Designing a minibinder against a ClbS/DfsB family protein

This site poses a problem of mixed chemistry: aromatic and aliphatic side chains lie among histidines, amides and acids. A binder must cover the greasy surface without leaving polar groups buried and unpaired. The target is a ClbS/DfsB family four-helix bundle protein from a Chloroflexota bacterium, possibly a single domain of it.

Target sequence: MDEKTRIIQQLDQAREKMRAVLADVDPNIDIHPPWKMKEVLAHITGWDDASIASLHAHAAGDVPDTPAERGIDHYNASTVSERESLSYKHVVSEWETTRELLKAAIRELPPEKLEAPMVFPWGSSGSIAQLMATFANHEEEHANFIRELMNEAV

Starting 63-residue minibinder: SRLERWLEELVEKAEGILREAERRGDSEESEELKEEAINLLMSIMLALPSSEEFMERVERLMQ

Modelled complex:
Amino acid sequence: MDEKTRIIQQLDQAREKMRAVLADVDPNIDIHPPWKMKEVLAHITGWDDASIASLHAHAAGDVPDTPAERGIDHYNASTVSERESLSYKHVVSEWETTRELLKAAIRELPPEKLEAPMVFPWGSSGSIAQLMATFANHEEEHANFIRELMNEAV
Amino acid sequence: SRLERWLEELVEKAEGILREAERRGDSEESEELKEEAINLLMSIMLALPSSEEFMERVERLMQ
Repeated sequence: MDEKTRIIQQLDQAREKMRAVLADVDPNIDIHPPWKMKEVLAHITGWDDASIASLHAHAAGDVPDTPAERGIDHYNASTVSERESLSYKHVVSEWETTRELLKAAIRELPPEKLEAPMVFPWGSSGSIAQLMATFANHEEEHANFIRELMNEAV
Repeated sequence: SRLERWLEELVEKAEGILREAERRGDSEESEELKEEAINLLMSIMLALPSSEEFMERVERLMQ
């Protein structure tokens, strides 16, 4: 199995875990007060946006694009705030669509860019496989937390 | 808090992976375990705002 396919499967597996959660969750429960399900999805979408920006700059050989260089906490707050006025349904749609754009950015990478170290959204450097595994783990852990929360709610 | 317990459990998981990597010594398996722990610690750092003390703890584990 080639490297791009492996990376995309990791993202898809994590996404499927979250999709299963979404099928069962009441979108009005508090997850990480003040965050509800909409804010969690906006947060994940924001990191897909950041990854896309960094990947595009890397693929083009341009100056690194580091949307989270001012701090991870700052970026988390801004991406949730930017989507405050959107409906839950709109954010779910954006969450799906943005992930498809991320996967497309990975598929379109030249082979030499896939193997080369890149600058991550927060300014450090590493492999694309490492960055994508980090985000797959990130989404999976959110899904795990929400599932545990739902199992504890009575 | 529930969030604090969740974050603590993830850190404990990463610590366990790092202890296993140390037990494996110099090996490919040890390096793979270290990478797994670093990926988990990074996913924690991305999850939500946390205290400066917690972030310093996570950063020390990644060294």

Every structure here, and every gain, loss or lack of effect, is a computational estimate rather than a measurement. Each mutant is made from, and compared with, the best design so far, called the parent. Replacements are always in the binder, and the residues they contact are the target's.

We begin with S43D, in the binder's second helix, where serine rests against the target's N137 and H138. Predicted affinity goes down, and the starting design remains the parent. The mutant has no reliable bound structure, but a carboxylate may be costly to bury here, especially near the target's E141.

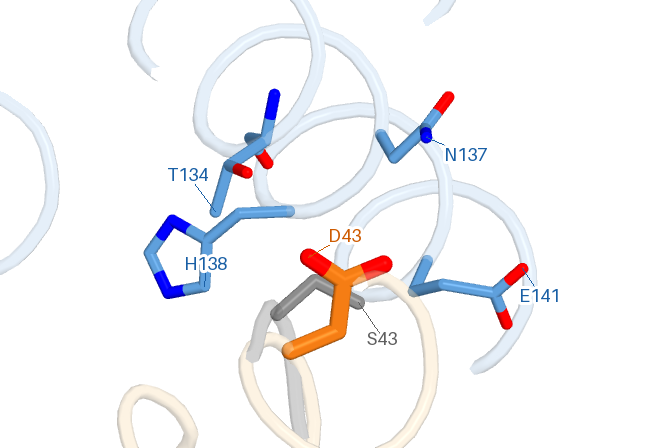
S43D near target N137, H138 and E141, with the old side chain gray, the new one orange and target residues blue. These views use one predicted model apiece and draw its polar contacts as dashes; the discussion ignores those that don't recur across predictions.

N39V+M42F alters the same helix. N39 only grazes the target around A133, while M42 lies against W122. The pair is expected to raise affinity greatly, and both replacements are kept. V39 settles on A133, F42 reaches F120, W122 and T134, and the binder's E35 gains a hydrogen bond to Q130. Fuller nonpolar packing probably helps, though neither replacement can be credited alone.

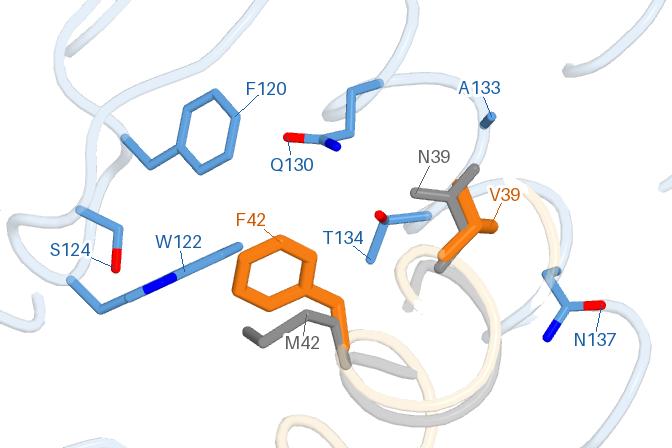
N39V+M42F beside target F120, W122, A133 and T134.

In R2M+P49K, the first-helix arginine packs against F145 and L149 and forms a salt bridge with E152; the loop proline has no lasting contact. The computed verdict is reduced binding, so the parent stays. M2 touches F145, E148 and L149, and K49 finds no partner. Losing the salt bridge is a plausible cause.

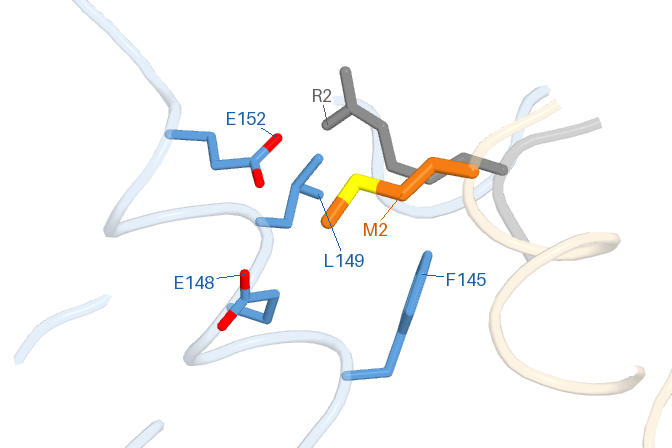
R2M beside target F145, E148, L149 and E152.

V39N+L46V restores the asparagine by A133 and shortens a second-helix leucine that nestles among W47, I72, W122, F135 and H138, with its backbone hydrogen-bonded to N76. The predicted effect is much weaker binding, and the mutant is dropped. No dependable pose emerges. Valine may underfill the pocket, and the reversal at 39 may add to the cost.

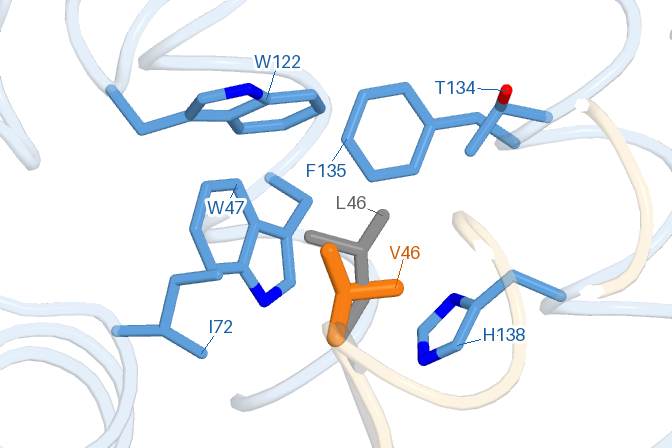
L46V among target W47, I72, W122, F135 and H138.

L3F+E12D changes the first helix, where L3 touches H32 and F145 and E12 makes no steady contact. The binder is predicted to gain affinity, and this mutant becomes the parent. F3 keeps both partners and adds H142, while D12 stays out of contact. The broader ring may explain the gain, but it is not tested alone.

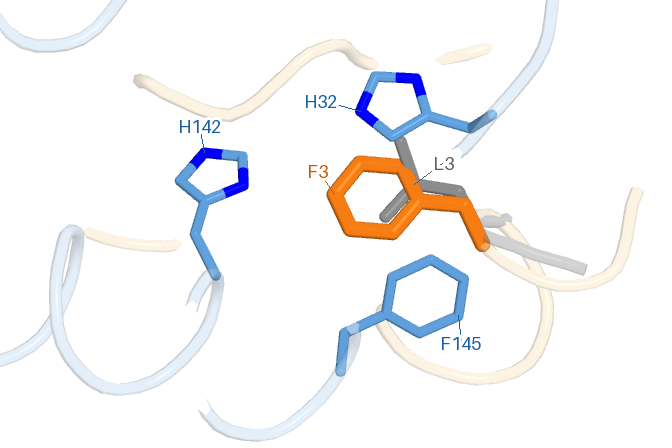
L3F beside target H32, H142 and F145.

F3H+F42V replaces both new rings, one facing H32, H142 and F145, the other F120, W122 and T134. This variant is modelled as a far weaker binder than the parent and is discarded. H3 hydrogen-bonds to H32 but leaves H142 and F145, V42 loses F120, and the bond from binder E35 to Q130 disappears. Lost packing at either position could be responsible.

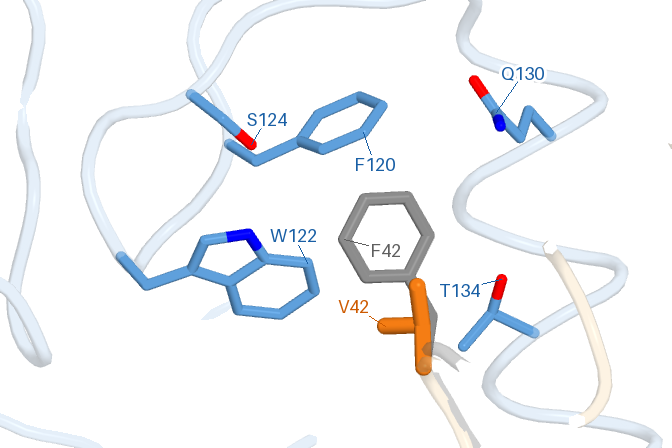
F42V beside target F120, W122 and T134.

L46E puts an acid in place of the leucine enclosed by W47, I72, W122, F135 and H138. Predicted affinity falls sharply, and leucine stays. Glutamate occupies the same pocket and hydrogen-bonds through its backbone to H43 and N76, but loses I72. Stripping water from a charge in such nonpolar surroundings is probably expensive.

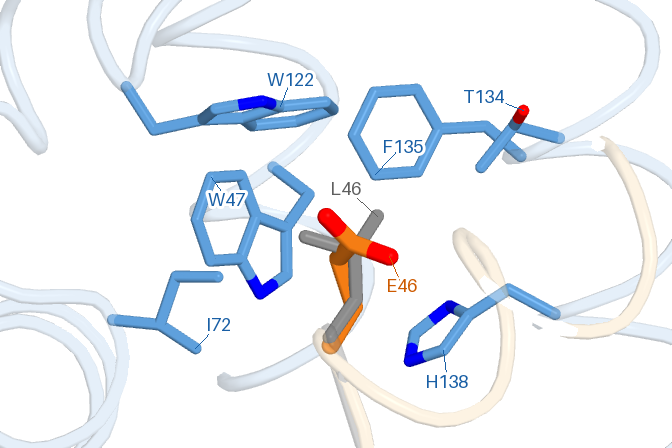
L46E among target W47, I72, W122, F135 and H138.

L46S+A47Y changes that leucine and the neighboring alanine, which only brushes H43, N76, H138 and H142. The pair is expected to lower affinity severely and is not kept. With no trustworthy pose, we can only infer that serine leaves the pocket empty or that tyrosine crowds its edge.

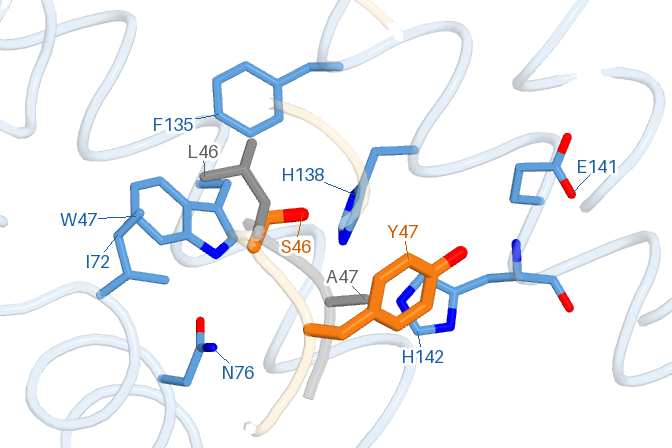
L46S+A47Y near target W47, I72, N76, F135, H138 and H142.

F42I+M45L replaces the ring on F120, W122 and T134, together with a second-helix methionine resting on I72. The modelled verdict is poorer binding, leaving the parent in place. I42 misses F120 and L45 scarcely reaches I72, although binder A47 gains a backbone hydrogen bond to H43. Both replacements are hydrophobic, so reach and shape seem to matter too.

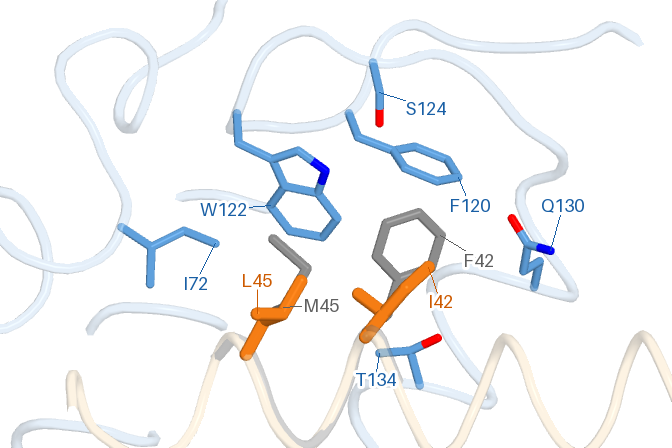
F42I+M45L beside target I72, F120, W122 and T134.

E35R+L46E reverses the charge of the second-helix glutamate bonded to Q130 and again replaces the pocket leucine. Binding is expected to become much weaker, and the mutant is set aside. It yields no credible pose. Since L46E alone is predicted to be very damaging, we learn little about arginine at 35.

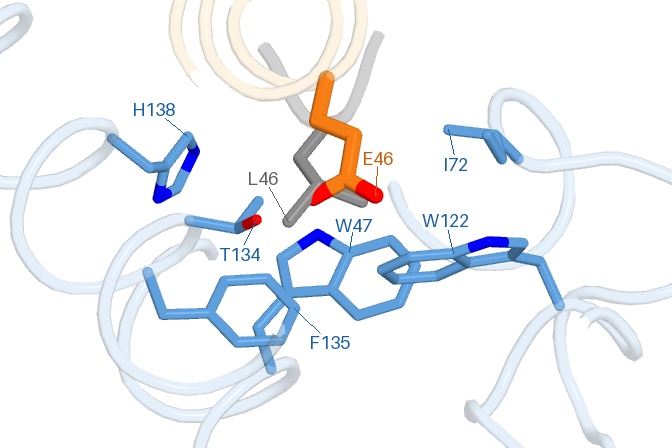
L46E within the pocket of target W47, I72, W122, F135 and H138.

L48N affects a loop leucine that touches H32 and W35 in the starting design but has no stable contact in the parent. What follows is a predicted enhancement of binding, and N48 is carried forward. It only skims D73 and N76, too little to explain the result. Asparagine may simply suit an exposed loop better.

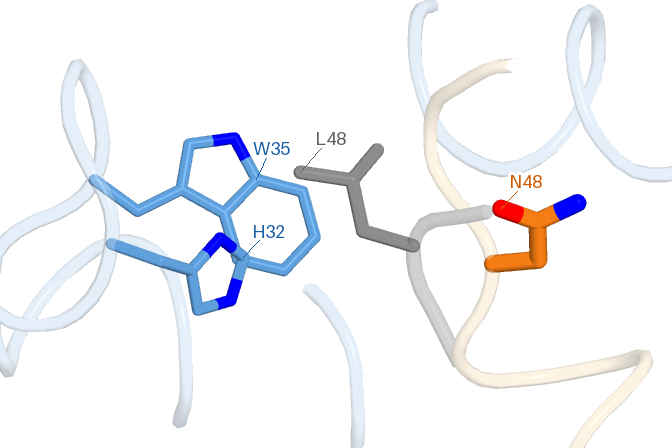
L48N with target H32 and W35.

F3H+E4K revisits the ring on H32, H142 and F145 and changes an adjacent glutamate that lacks a steady partner. The variant is computed to bind about as well as the parent, which is retained. H3 packs against H32 and F145, and K4 stays free. Histidine thus appears tolerable here, pointing to F42V as the main liability in F3H+F42V.

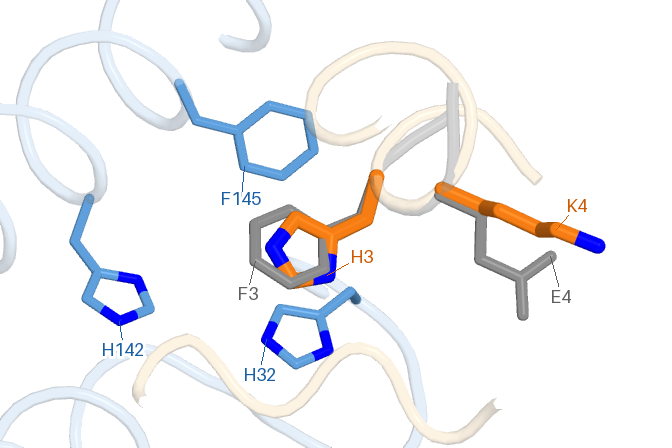
F3H+E4K near target H32, H142 and F145.

S43T adds a methyl group to a serine that now hydrogen-bonds to N137 and packs against N137 and H138. Predicted affinity is essentially flat, so serine stays. Threonine preserves these interactions and also touches E141. A small, neutral hydroxyl seems to fit where aspartate does not.

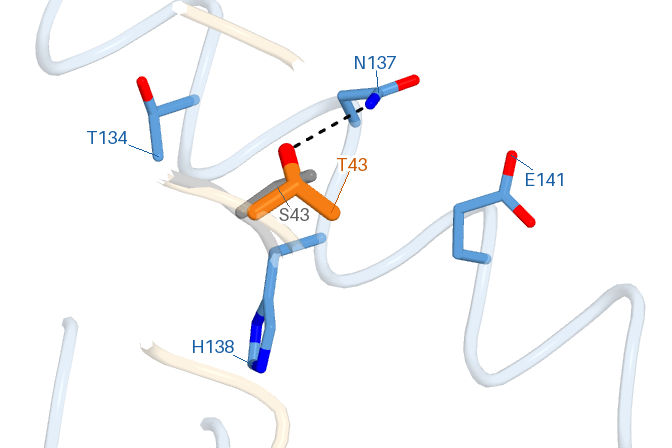
S43T beside target N137, H138 and E141.

P49R replaces the loop proline, now in faint contact with D73. It is expected to leave affinity about the same and is not adopted. Arginine hydrogen-bonds to H32 and to the backbone of H32 and P33, and lies against H32 and W35. The added contacts bring no clear benefit, perhaps because ordering a flexible side chain offsets them.

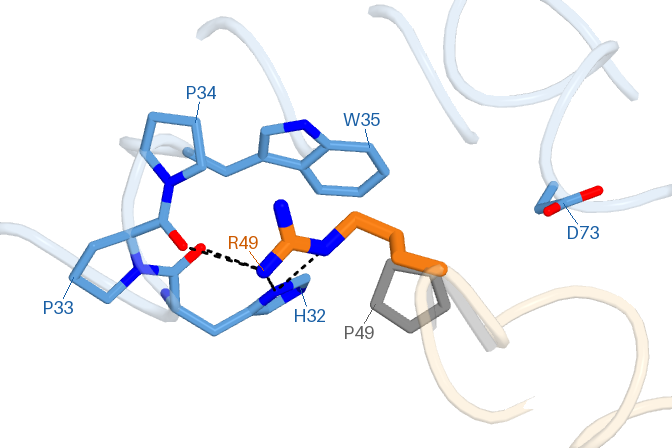
P49R near target H32, P33, W35 and D73.

M45P+S50E changes the methionine on I72 and a loop serine with no regular partner. The predicted verdict is greatly reduced binding, and the parent stands. P45 hardly meets I72 and N76, E50 finds no steady contact, and binder E35 loses Q130. Proline lacks a backbone amide hydrogen and may distort the helix just before the binder's L46.

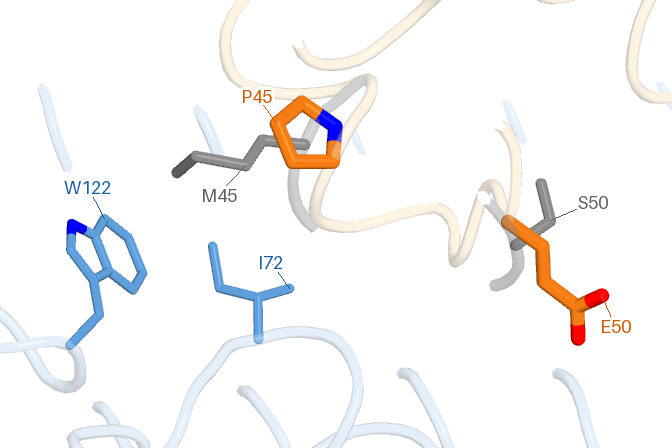
M45P+S50E with target I72 and W122.

F3L+W6N shrinks the first-helix residues lying on H32, H142 and F145 and on N144, F145 and E148, respectively. The predicted effect is weaker binding, so neither is kept. L3 loses H142, N6 retains only F145, and binder S43 loses its hydrogen bond to N137. Thinner coverage of this surface probably contributes.

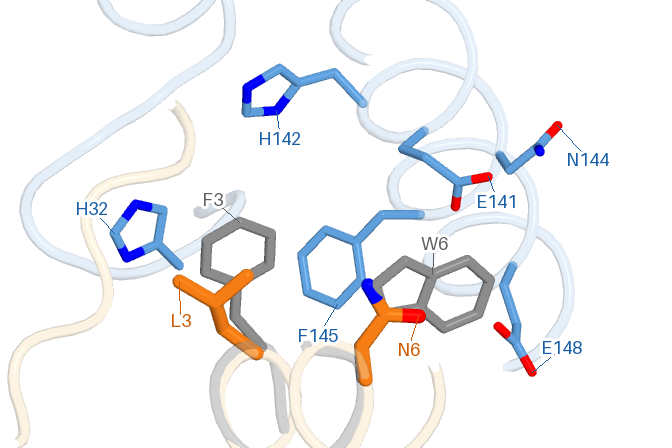
F3L+W6N near target H32, H142, N144, F145 and E148.

V39L+F42D enlarges the valine on A133 and replaces the ring on F120, W122 and T134. A large impairment of binding is predicted, and the parent is unchanged. L39 spreads over A133, T134 and N137, but D42 only grazes Q130 and T134, and binder E35 leaves Q130. Abandoning the target's aromatic pair probably outweighs any extra leucine packing.

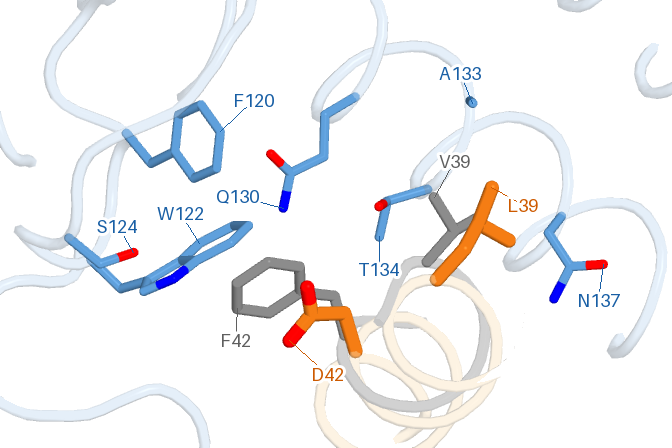
V39L+F42D beside target F120, W122, Q130, A133, T134 and N137.

L46F+P49G enlarges the pocket leucine and replaces the proline near D73. This variant is expected to bind far more weakly than the parent and is dropped. F46 keeps leucine's partners and adds T134, while G49 has no steady contact; binder F42 loses F120 and E35 loses Q130. An oversized ring may push the helix out of place, though glycine could also loosen the loop.

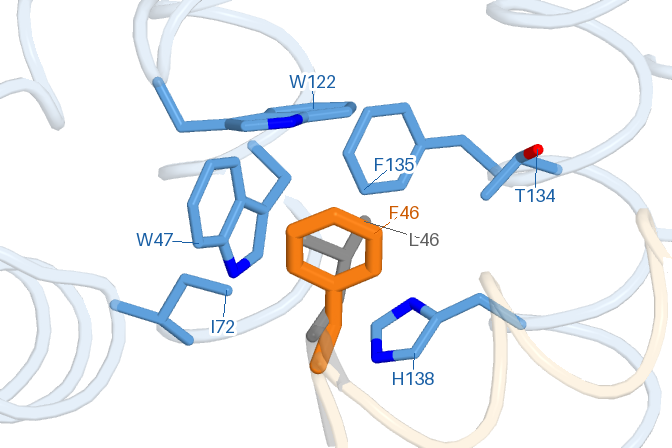
L46F among target W47, I72, W122, T134, F135 and H138.

The best design overall carries L3F+E12D+N39V+M42F+L48N. It has a confidently modelled interface and is predicted to bind far better than the start.

Final sequence: SRFERWLEELVDKAEGILREAERRGDSEESEELKEEAIVLLFSIMLANPSSEEFMERVERLMQ

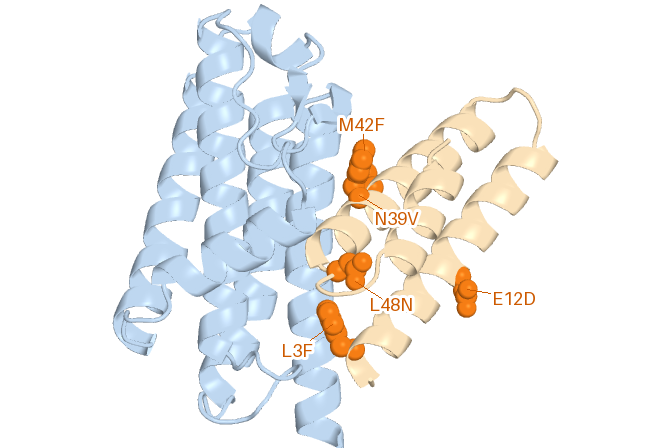
The final complex, with the target pale blue, the binder pale orange and side chains that differ from the start as orange spheres.

The predictions favor a nonpolar center on the binder's second helix: leucine at 46 in the pocket of W47, I72, W122, F135 and H138, and phenylalanine at 42 reaching both F120 and W122. Around these they favor valine at 39 on A133, methionine at 45 on I72, serine or threonine at 43 bonded to N137, and glutamate at 35 paired with Q130. On the first helix, they favor arginine at 2 opposite E152, phenylalanine or histidine at 3 near H32 and F145, and tryptophan at 6 on F145. In the loop, asparagine is preferred to leucine at 48.

They disfavor acids at 42, 43 and 46, smaller branched side chains at 42, either shrinking or enlarging 46, and proline at 45. Many of these preferences rest on paired replacements and remain inferences.